# Side-chain preferences of an antibody Fv modelled against RusA

## The starting interface

The starting design was an antibody Fv that lay with both chains against RusA, a prophage-encoded Holliday junction resolvase from Halanaerobium.

Target sequence: MEKFGFVVAGRPVPAQRMTQKSKWTKRARKSLQYQRDIAWLWKKASKGKKLKGDLKLSCEFYFNDKRHGDLSNLVKAVEDGLQYANAFDNDKQIKRYGKTGIFFDDEPRVVIRIEEI

Starting design: VH: EVQLQESGPSLVKPSQTLSLTCSVTGDSVSSNGWSWIRKFPGNKLEYMGYIKDDRDKFYHPSLKSRISITRDTSKNQYYLQLNSVTTEDTATYYCASLRLDVWGAGTTVTVSS VL: DIVLTQSPATLSVTPGDSVSLSCRASQSVDFDLHWYQQKSHESPRLLIKYVAISMSGIPSRFSGSGSGTDFTLSINSVETEDFGMYFCQQRKGPLRTFGGGTKLEIK

In silico complex, binder last:
Amino acid sequence: MEKFGFVVAGRPVPAQRMTQKSKWTKRARKSLQYQRDIAWLWKKASKGKKLKGDLKLSCEFYFNDKRHGDLSNLVKAVEDGLQYANAFDNDKQIKRYGKTGIFFDDEPRVVIRIEEI
Amino acid sequence: EVQLQESGPSLVKPSQTLSLTCSVTGDSVSSNGWSWIRKFPGNKLEYMGYIKDDRDKFYHPSLKSRISITRDTSKNQYYLQLNSVTTEDTATYYCASLRLDVWGAGTTVTVSS
Amino acid sequence: DIVLTQSPATLSVTPGDSVSLSCRASQSVDFDLHWYQQKSHESPRLLIKYVAISMSGIPSRFSGSGSGTDFTLSINSVETEDFGMYFCQQRKGPLRTFGGGTKLEIK
């Protein structure tokens, strides 16, 4: 039963849906960079381990104001970042969410936990 | 960009009150939480407390009976008051924002008769 | 109260050595463990926040690891500028407790 956790500092950035004629190049770059930061910190925490079988993902998103994106897009950014890091083969492996939500305090961040179930 | 500067006496007699001022530049004192931290001889750090606003403060339990942290938004300053000092309060005192990772240069206060 | 115990108290090394500094918490601090450096006559400087996140401008030879109660600051190939005091700090509760420190000194 493998279990990992880590923190990504900074204001959580939601996944961006890229559509035809998108003018959100800066937002898309910011979203992709956030996912690369997730991937880098995953690799540090896990030493590049790939998780197999069914998974439980927990994402606690902390904001220092009430201006935040939708929870579903925030979770997708974490899932995409972890998949980019090869933390798992397919996000279908994620069968459950643990403690996941939007919270408020002075330090914008996300606390990510992922474990084999 | 954000800078903190401590000011106050370098020598205080036992049983007196130690009063220090932290001047904040580059940010409003009302937009952040601000801490006092001291370093004893022997290189030990002690977190003394913080103020975010007049109703959101924290004091170290061992100091709670004699410490007060206050602020003045019009002067952009916050303050430490430590009553009934003893020689064991001799230390270098820092004002800081832990969230911003900004520290003053520190001021050394000696408590001696 | 959460007590942080750092070991060793003093670590004597030659420049170029790689070292690890330990910090143990009396109860879980989850990921709210941070590392400071303080050189003589300077204010503390945050090196690593949330266990493993290096602050801007911190050399890559510094890295952090751990979770819960056991944490490590690693310095690969110590440079002469690295000598000084190292403190862990927890921020899980409002009492932001510091560890007792490790002095890194030249052998």

All structures and binding changes described here were computed, and none was observed experimentally. Binder residues are marked HC (heavy chain) or LC (light chain), target residues carry no prefix, and numbering is sequential along each chain.

The LC covered the target's strands. LC F31 rested on G5, F6, V7 and V111, LC Y50 on V7 and R109, and LC I53 on V7 to A9. LC D30 formed a salt bridge with R113, and the backbone of LC A52 hydrogen-bonded to K44 in a helix. The HC met an acidic loop, where HC K52 paired with D106 and HC R99 lay against D106 and E107.

## The strand face and its surroundings

The first mutant, LC F31->Y/Y50->G/A52->V, altered two rings on the strands and the alanine beside K44. The model suggested that it left affinity far lower than before. No reliable pose emerged. Removing the LC Y50 ring plausibly uncovered V7 and R109, although the edits could not be separated.

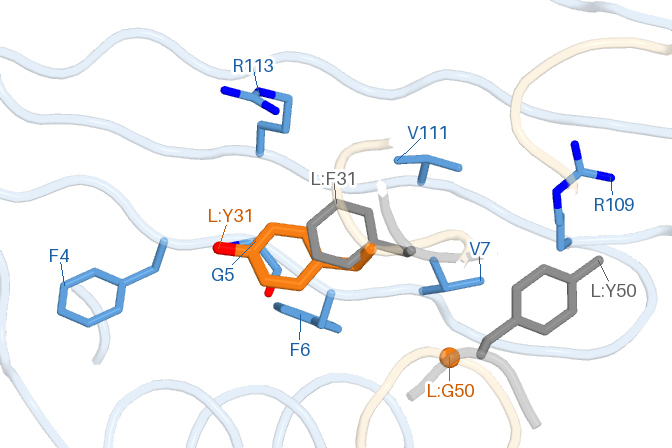
LC F31->Y and Y50->G near F6, V7 and R109, with old side chains in gray, new ones in orange and target residues in blue. In every panel, a dashed line is a polar contact in that particular model; the text follows the consensus of the predictions, so the two can differ.

HC N32->Q lengthened a CDR-H1 amide that had no stable contact with the target. The predicted binding outcome was a gain, and this mutant became the running best. The glutamine found no lasting partner either, so the contacts did not explain the improvement.

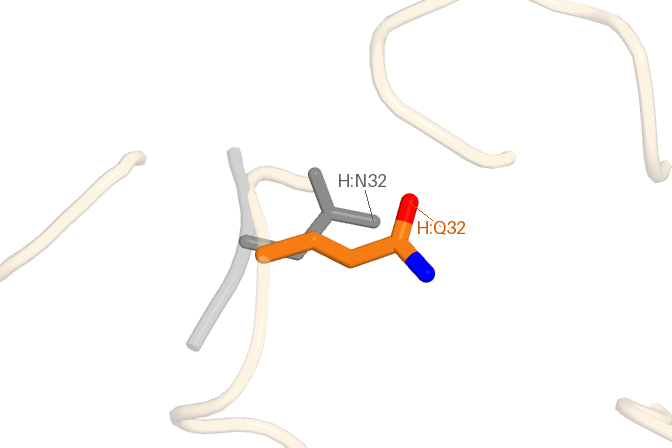
HC N32->Q, with no target residue near enough to be drawn.

LC D30->S replaced the CDR-L1 aspartate paired with R113. Following this edit, predicted binding was essentially unaltered, and the aspartate was retained. Serine hydrogen-bonded to the same arginine, suggesting that a neutral polar partner could substitute for the charge.

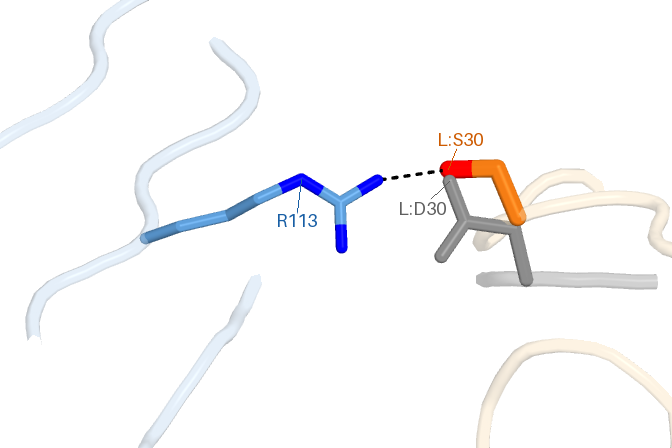
LC D30->S beside R113.

HC R99->K/LC D30->M changed that aspartate together with the CDR-H3 arginine, which bonded to the D106 backbone and leaned on E107. Judged against the running best, the modelled hold was far looser, and the Fv could not be placed with confidence. Lysine lacks arginine's flat, multi-donor head group, and methionine offers R113 no good polar partner, so either edit could have contributed.

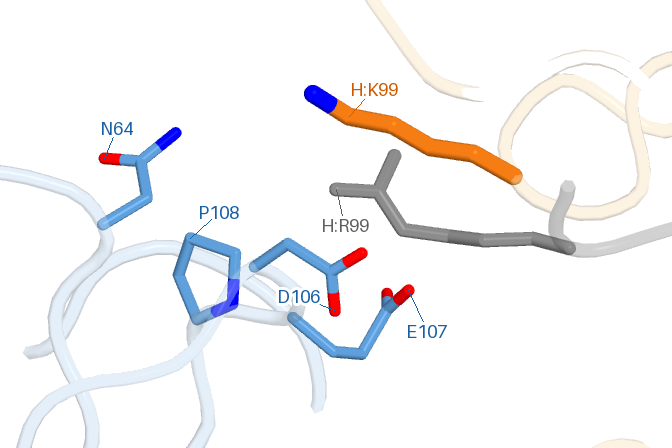
HC R99->K near D106 and E107.

## The helix and the neighbouring strand

HC D53->S/LC A52->Y changed an uninvolved CDR-H2 aspartate and the CDR-L2 alanine whose backbone bonded to K44. The model put affinity higher than before, and both edits were carried forward. The serine hydrogen-bonded to D106, while the tyrosine settled against F6, K44 and A45, although LC I53 left V7 and A9. Removing an acid near an acidic loop and filling space between strand and helix may both have helped.

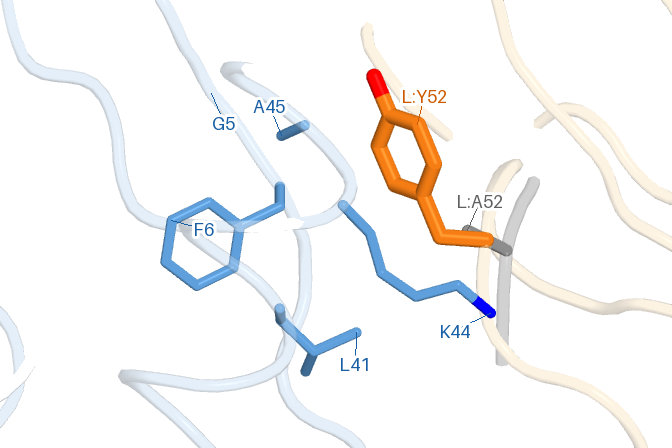
LC A52->Y among F6, K44 and A45.

HC G33->Y/LC F31->L/Y52->W altered a glycine that grazed D106, the ring on G5, F6, V111 and R113, and the newly installed tyrosine. The computed outcome, compared with the running best, was a large loss. With no trustworthy pose, crowding by the two larger rings remained a conjecture.

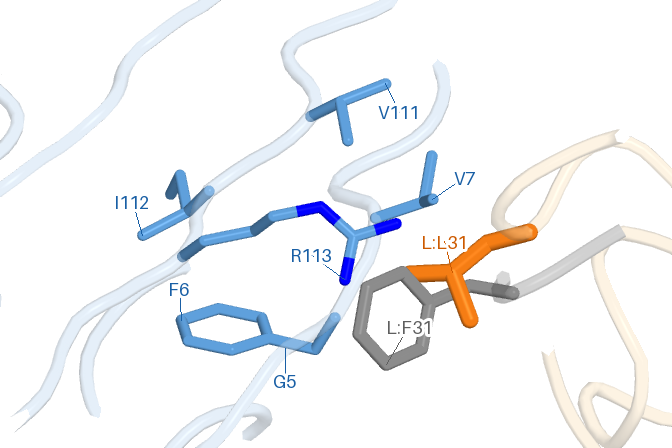
LC F31->L beside G5, F6, V111 and R113.

LC F31->L/Y52->S replaced those same two LC rings with smaller side chains. Predicted binding was sharply reduced. Leucine touched G5, F6 and V7 but not V111 or R113, and serine made only a backbone bond to K44. New contacts elsewhere, including a salt bridge from HC R99 to E107, apparently could not make up for the lost aromatic surface.

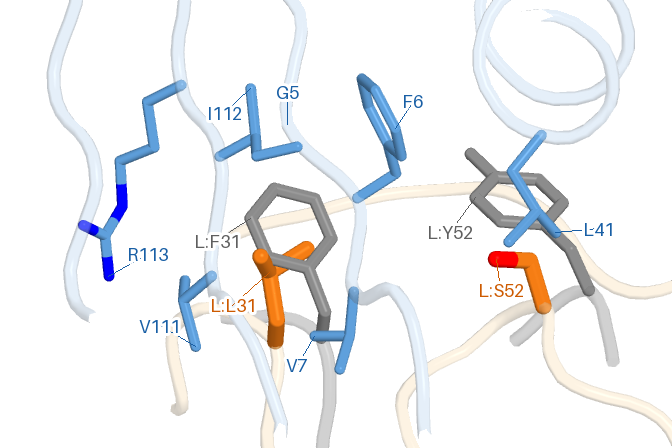
LC F31->L and Y52->S near F6, V7 and L41.

LC D30->Y/F31->Y/I53->Y placed tyrosines at the R113 salt bridge, on the strand face and at the isoleucine now touching L41. The modelled hold was much looser than that of the running best. LC Y31 still covered the strands and LC Y53 reached A9, but LC Y30 had no steady partner. Abandoning R113 was one likely cost.

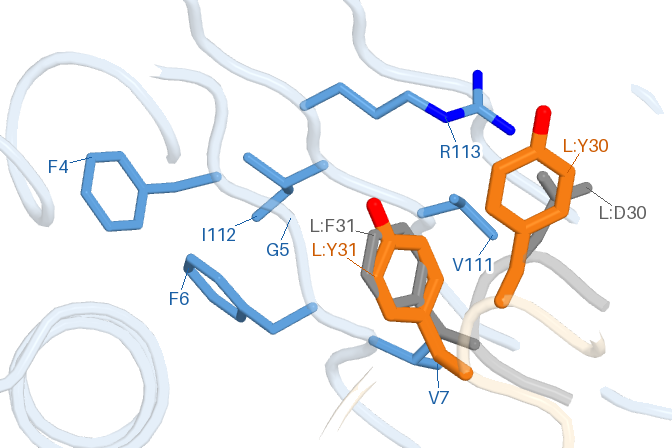
LC F31->Y and D30->Y near G5, F6 and R113.

HC K57->T/LC Y52->R/I53->T changed a lysine without stable contacts, the ring on F6, K44 and A45, and the isoleucine on L41. The model suggested lower affinity than before. HC T57 stayed uninvolved, and LC T53 only brushed V7 and L41. The arginine touched A45 and bonded to K44 through its backbone, but lost F6. Thinner packing and a positive charge beside K44 probably outweighed new contacts from LC K49 and Y50 to A9.

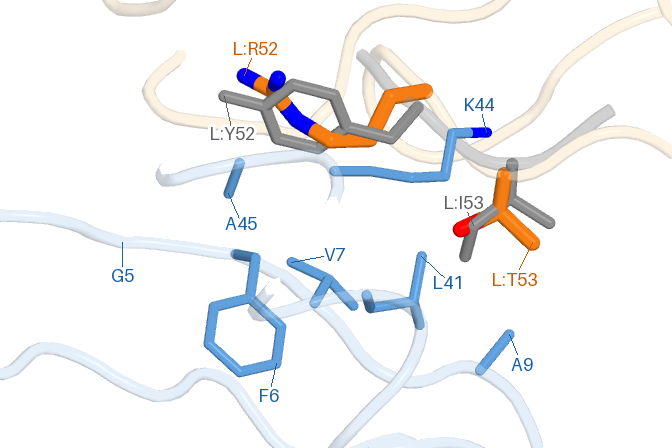
LC Y52->R and I53->T near L41, K44 and A45.

## The acidic loop

HC G33->P/LC D30->Y replaced the glycine at the edge of D106 and the aspartate paired with R113. The predicted outcome was a loss. Proline pressed against D106 and HC K52 gained a salt bridge there, but the tyrosine again failed to engage R113. That missing interaction, or the stiffer HC backbone, may have been responsible.

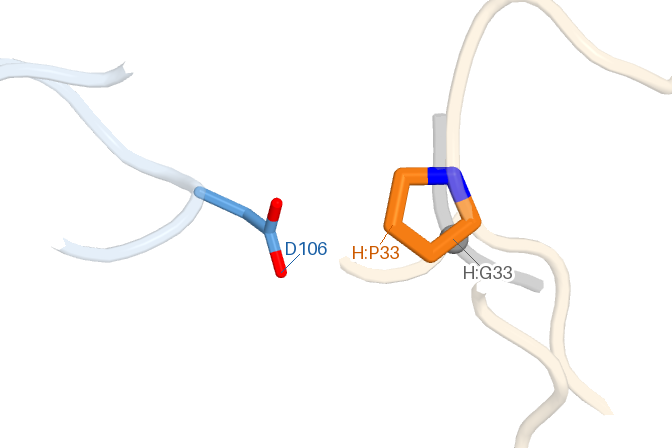
HC G33->P beside D106.

HC S31->N/L98->Y/LC F31->Y changed a serine with no steady contact, the CDR-H3 leucine on D106 and the phenylalanine on the strands. Following these edits, predicted binding was enhanced, and all three entered the running best.

HC N31 remained unengaged, but HC Y98 lay along D105, D106 and E107 and hydrogen-bonded to D105. Around it, the backbones of HC G33 and S53 bonded to D106, and HC K52 paired with D105. LC Y31 covered G5 and F6 and bonded to the G5 backbone, while LC Y52 lost F6. Both new tyrosines thus combined packing with hydrogen bonding, a plausible source of the gain, though neither was tested alone.

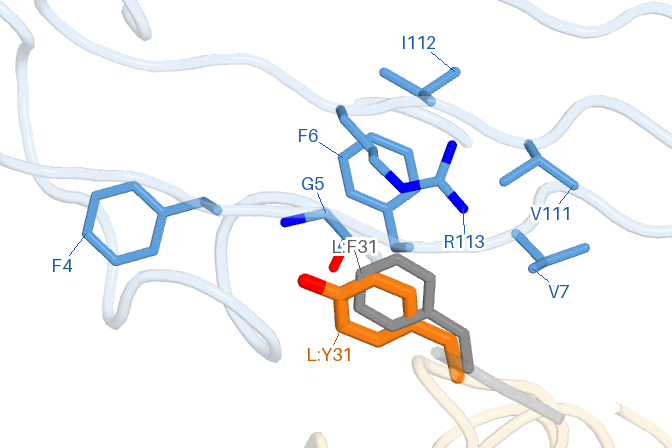
LC F31->Y beside G5 and F6.

HC S53->T added a methyl group to the serine that bonded to D106 through both backbone and side chain. The modelled hold was neither firmer nor looser, and serine stayed. Threonine preserved this bonding and added packing on D106, suggesting that the hydroxyl mattered more than the extra surface.

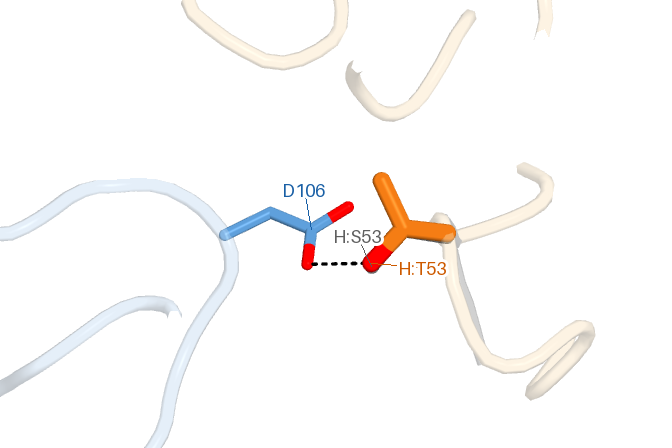
HC S53->T beside D106.

## The aromatic positions

LC Y50->N replaced a ring that now lay on V7, E107 and R109 and hydrogen-bonded to E107. The model suggested that this left affinity lower than before. Asparagine kept only V7, and although LC Y52 regained F6, the short amide appeared unable to span strand and loop.

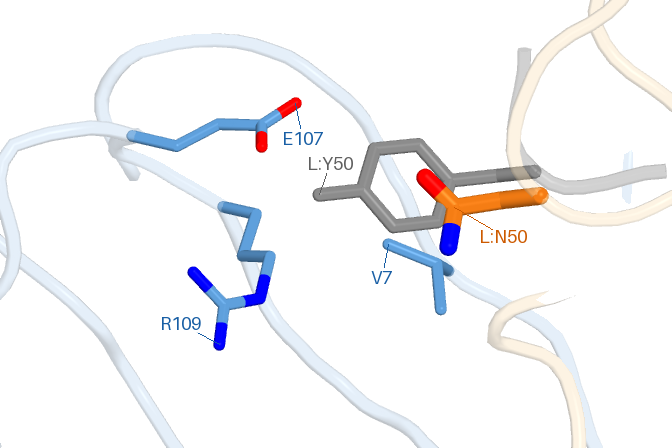
LC Y50->N near V7, E107 and R109.

HC Q32->R/LC Y31->F/Y52->R changed a glutamine grazing D106, the tyrosine bonded to G5, and the ring now seated on W40, L41, K44 and A45. The computed outcome against the running best was a large loss. HC R32 still hardly reached D106, phenylalanine packed on the strand without the hydrogen bond, and LC R52 retained only A45. LC K49 also left A9. Reduced cover of the helix probably contributed.

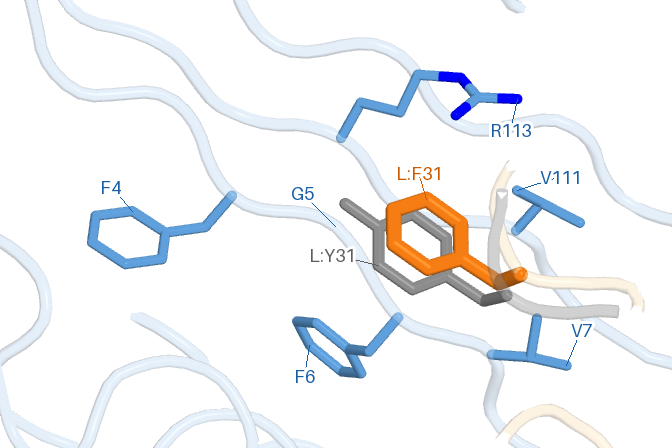
LC Y31->F near G5, F6 and V7.

LC Y52->E replaced that helix-bound ring alone. Predicted binding was reduced. Glutamate touched L41 and K44 and made hydrogen bonds involving the backbone at K44 and A45, but lost W40 and formed no salt bridge. The site seemed to favor a broad ring over a charge complementary to K44.

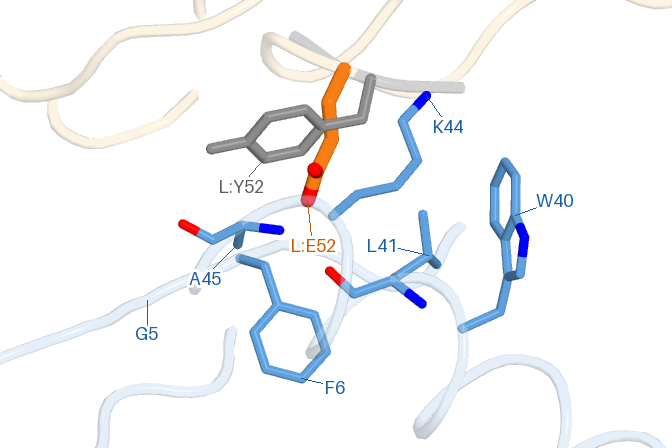
LC Y52->E among W40, L41, K44 and A45.

HC G33->N/Y98->L/LC Y31->F replaced the glycine bonded to D106, the tyrosine along the acidic loop and the tyrosine bonded to G5. Judged against the running best, the modelled hold was looser. Asparagine bonded to D106, but leucine made no stable contact, HC K52 lost D105 and D106, and HC S53 lost its backbone bond. Phenylalanine covered more of the strands without bonding to G5. A weakened network around the acidic loop was a likely cause.

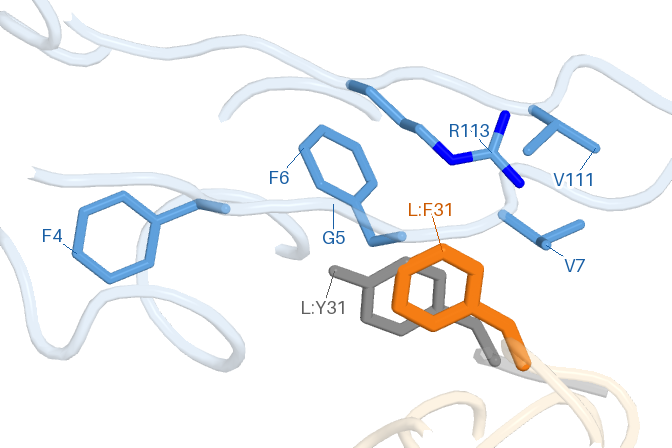
LC Y31->F against G5, F6, V7 and V111.

## The resulting interface

The best design overall carried HC S31->N/N32->Q/D53->S/L98->Y and LC F31->Y/A52->Y. Its interface was modelled with confidence, and it was predicted to bind far better than the start.

Final design: VH: EVQLQESGPSLVKPSQTLSLTCSVTGDSVSNQGWSWIRKFPGNKLEYMGYIKSDRDKFYHPSLKSRISITRDTSKNQYYLQLNSVTTEDTATYYCASYRLDVWGAGTTVTVSS VL: DIVLTQSPATLSVTPGDSVSLSCRASQSVDYDLHWYQQKSHESPRLLIKYVYISMSGIPSRFSGSGSGTDFTLSINSVETEDFGMYFCQQRKGPLRTFGGGTKLEIK

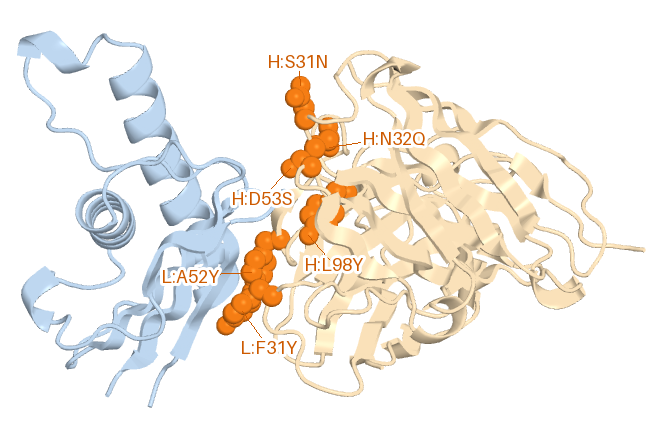
The final complex, with the target in pale blue, the binder in pale orange and side chains that differ from the start as orange spheres.

On the strands and helix, the predictions favored tyrosines: LC Y50 across V7, E107 and R109, LC Y52 against W40 to A45, and LC Y31 on G5 and F6. Single edits supported the first two, whereas LC Y31 appeared in both improved and weakened mutants and was never isolated. R113 was served equally well by aspartate or serine at LC 30.

At the D105 to E107 loop, the predictions favored hydrogen-bond donors and well-placed positive charges: tyrosine at HC 98, serine or threonine at HC 53, and the retained HC K52, HC R99 and LC R91, the last paired with E107. HC Q32 was preferred to asparagine for reasons the contacts did not reveal.

The edits to avoid, by the same predictions, were shrinking LC Y50 and putting a charge at LC 52. Bulky or nonpolar residues at LC 30, leucine at LC 31 and any replacement of HC G33 also accompanied losses, though only in combination with other edits.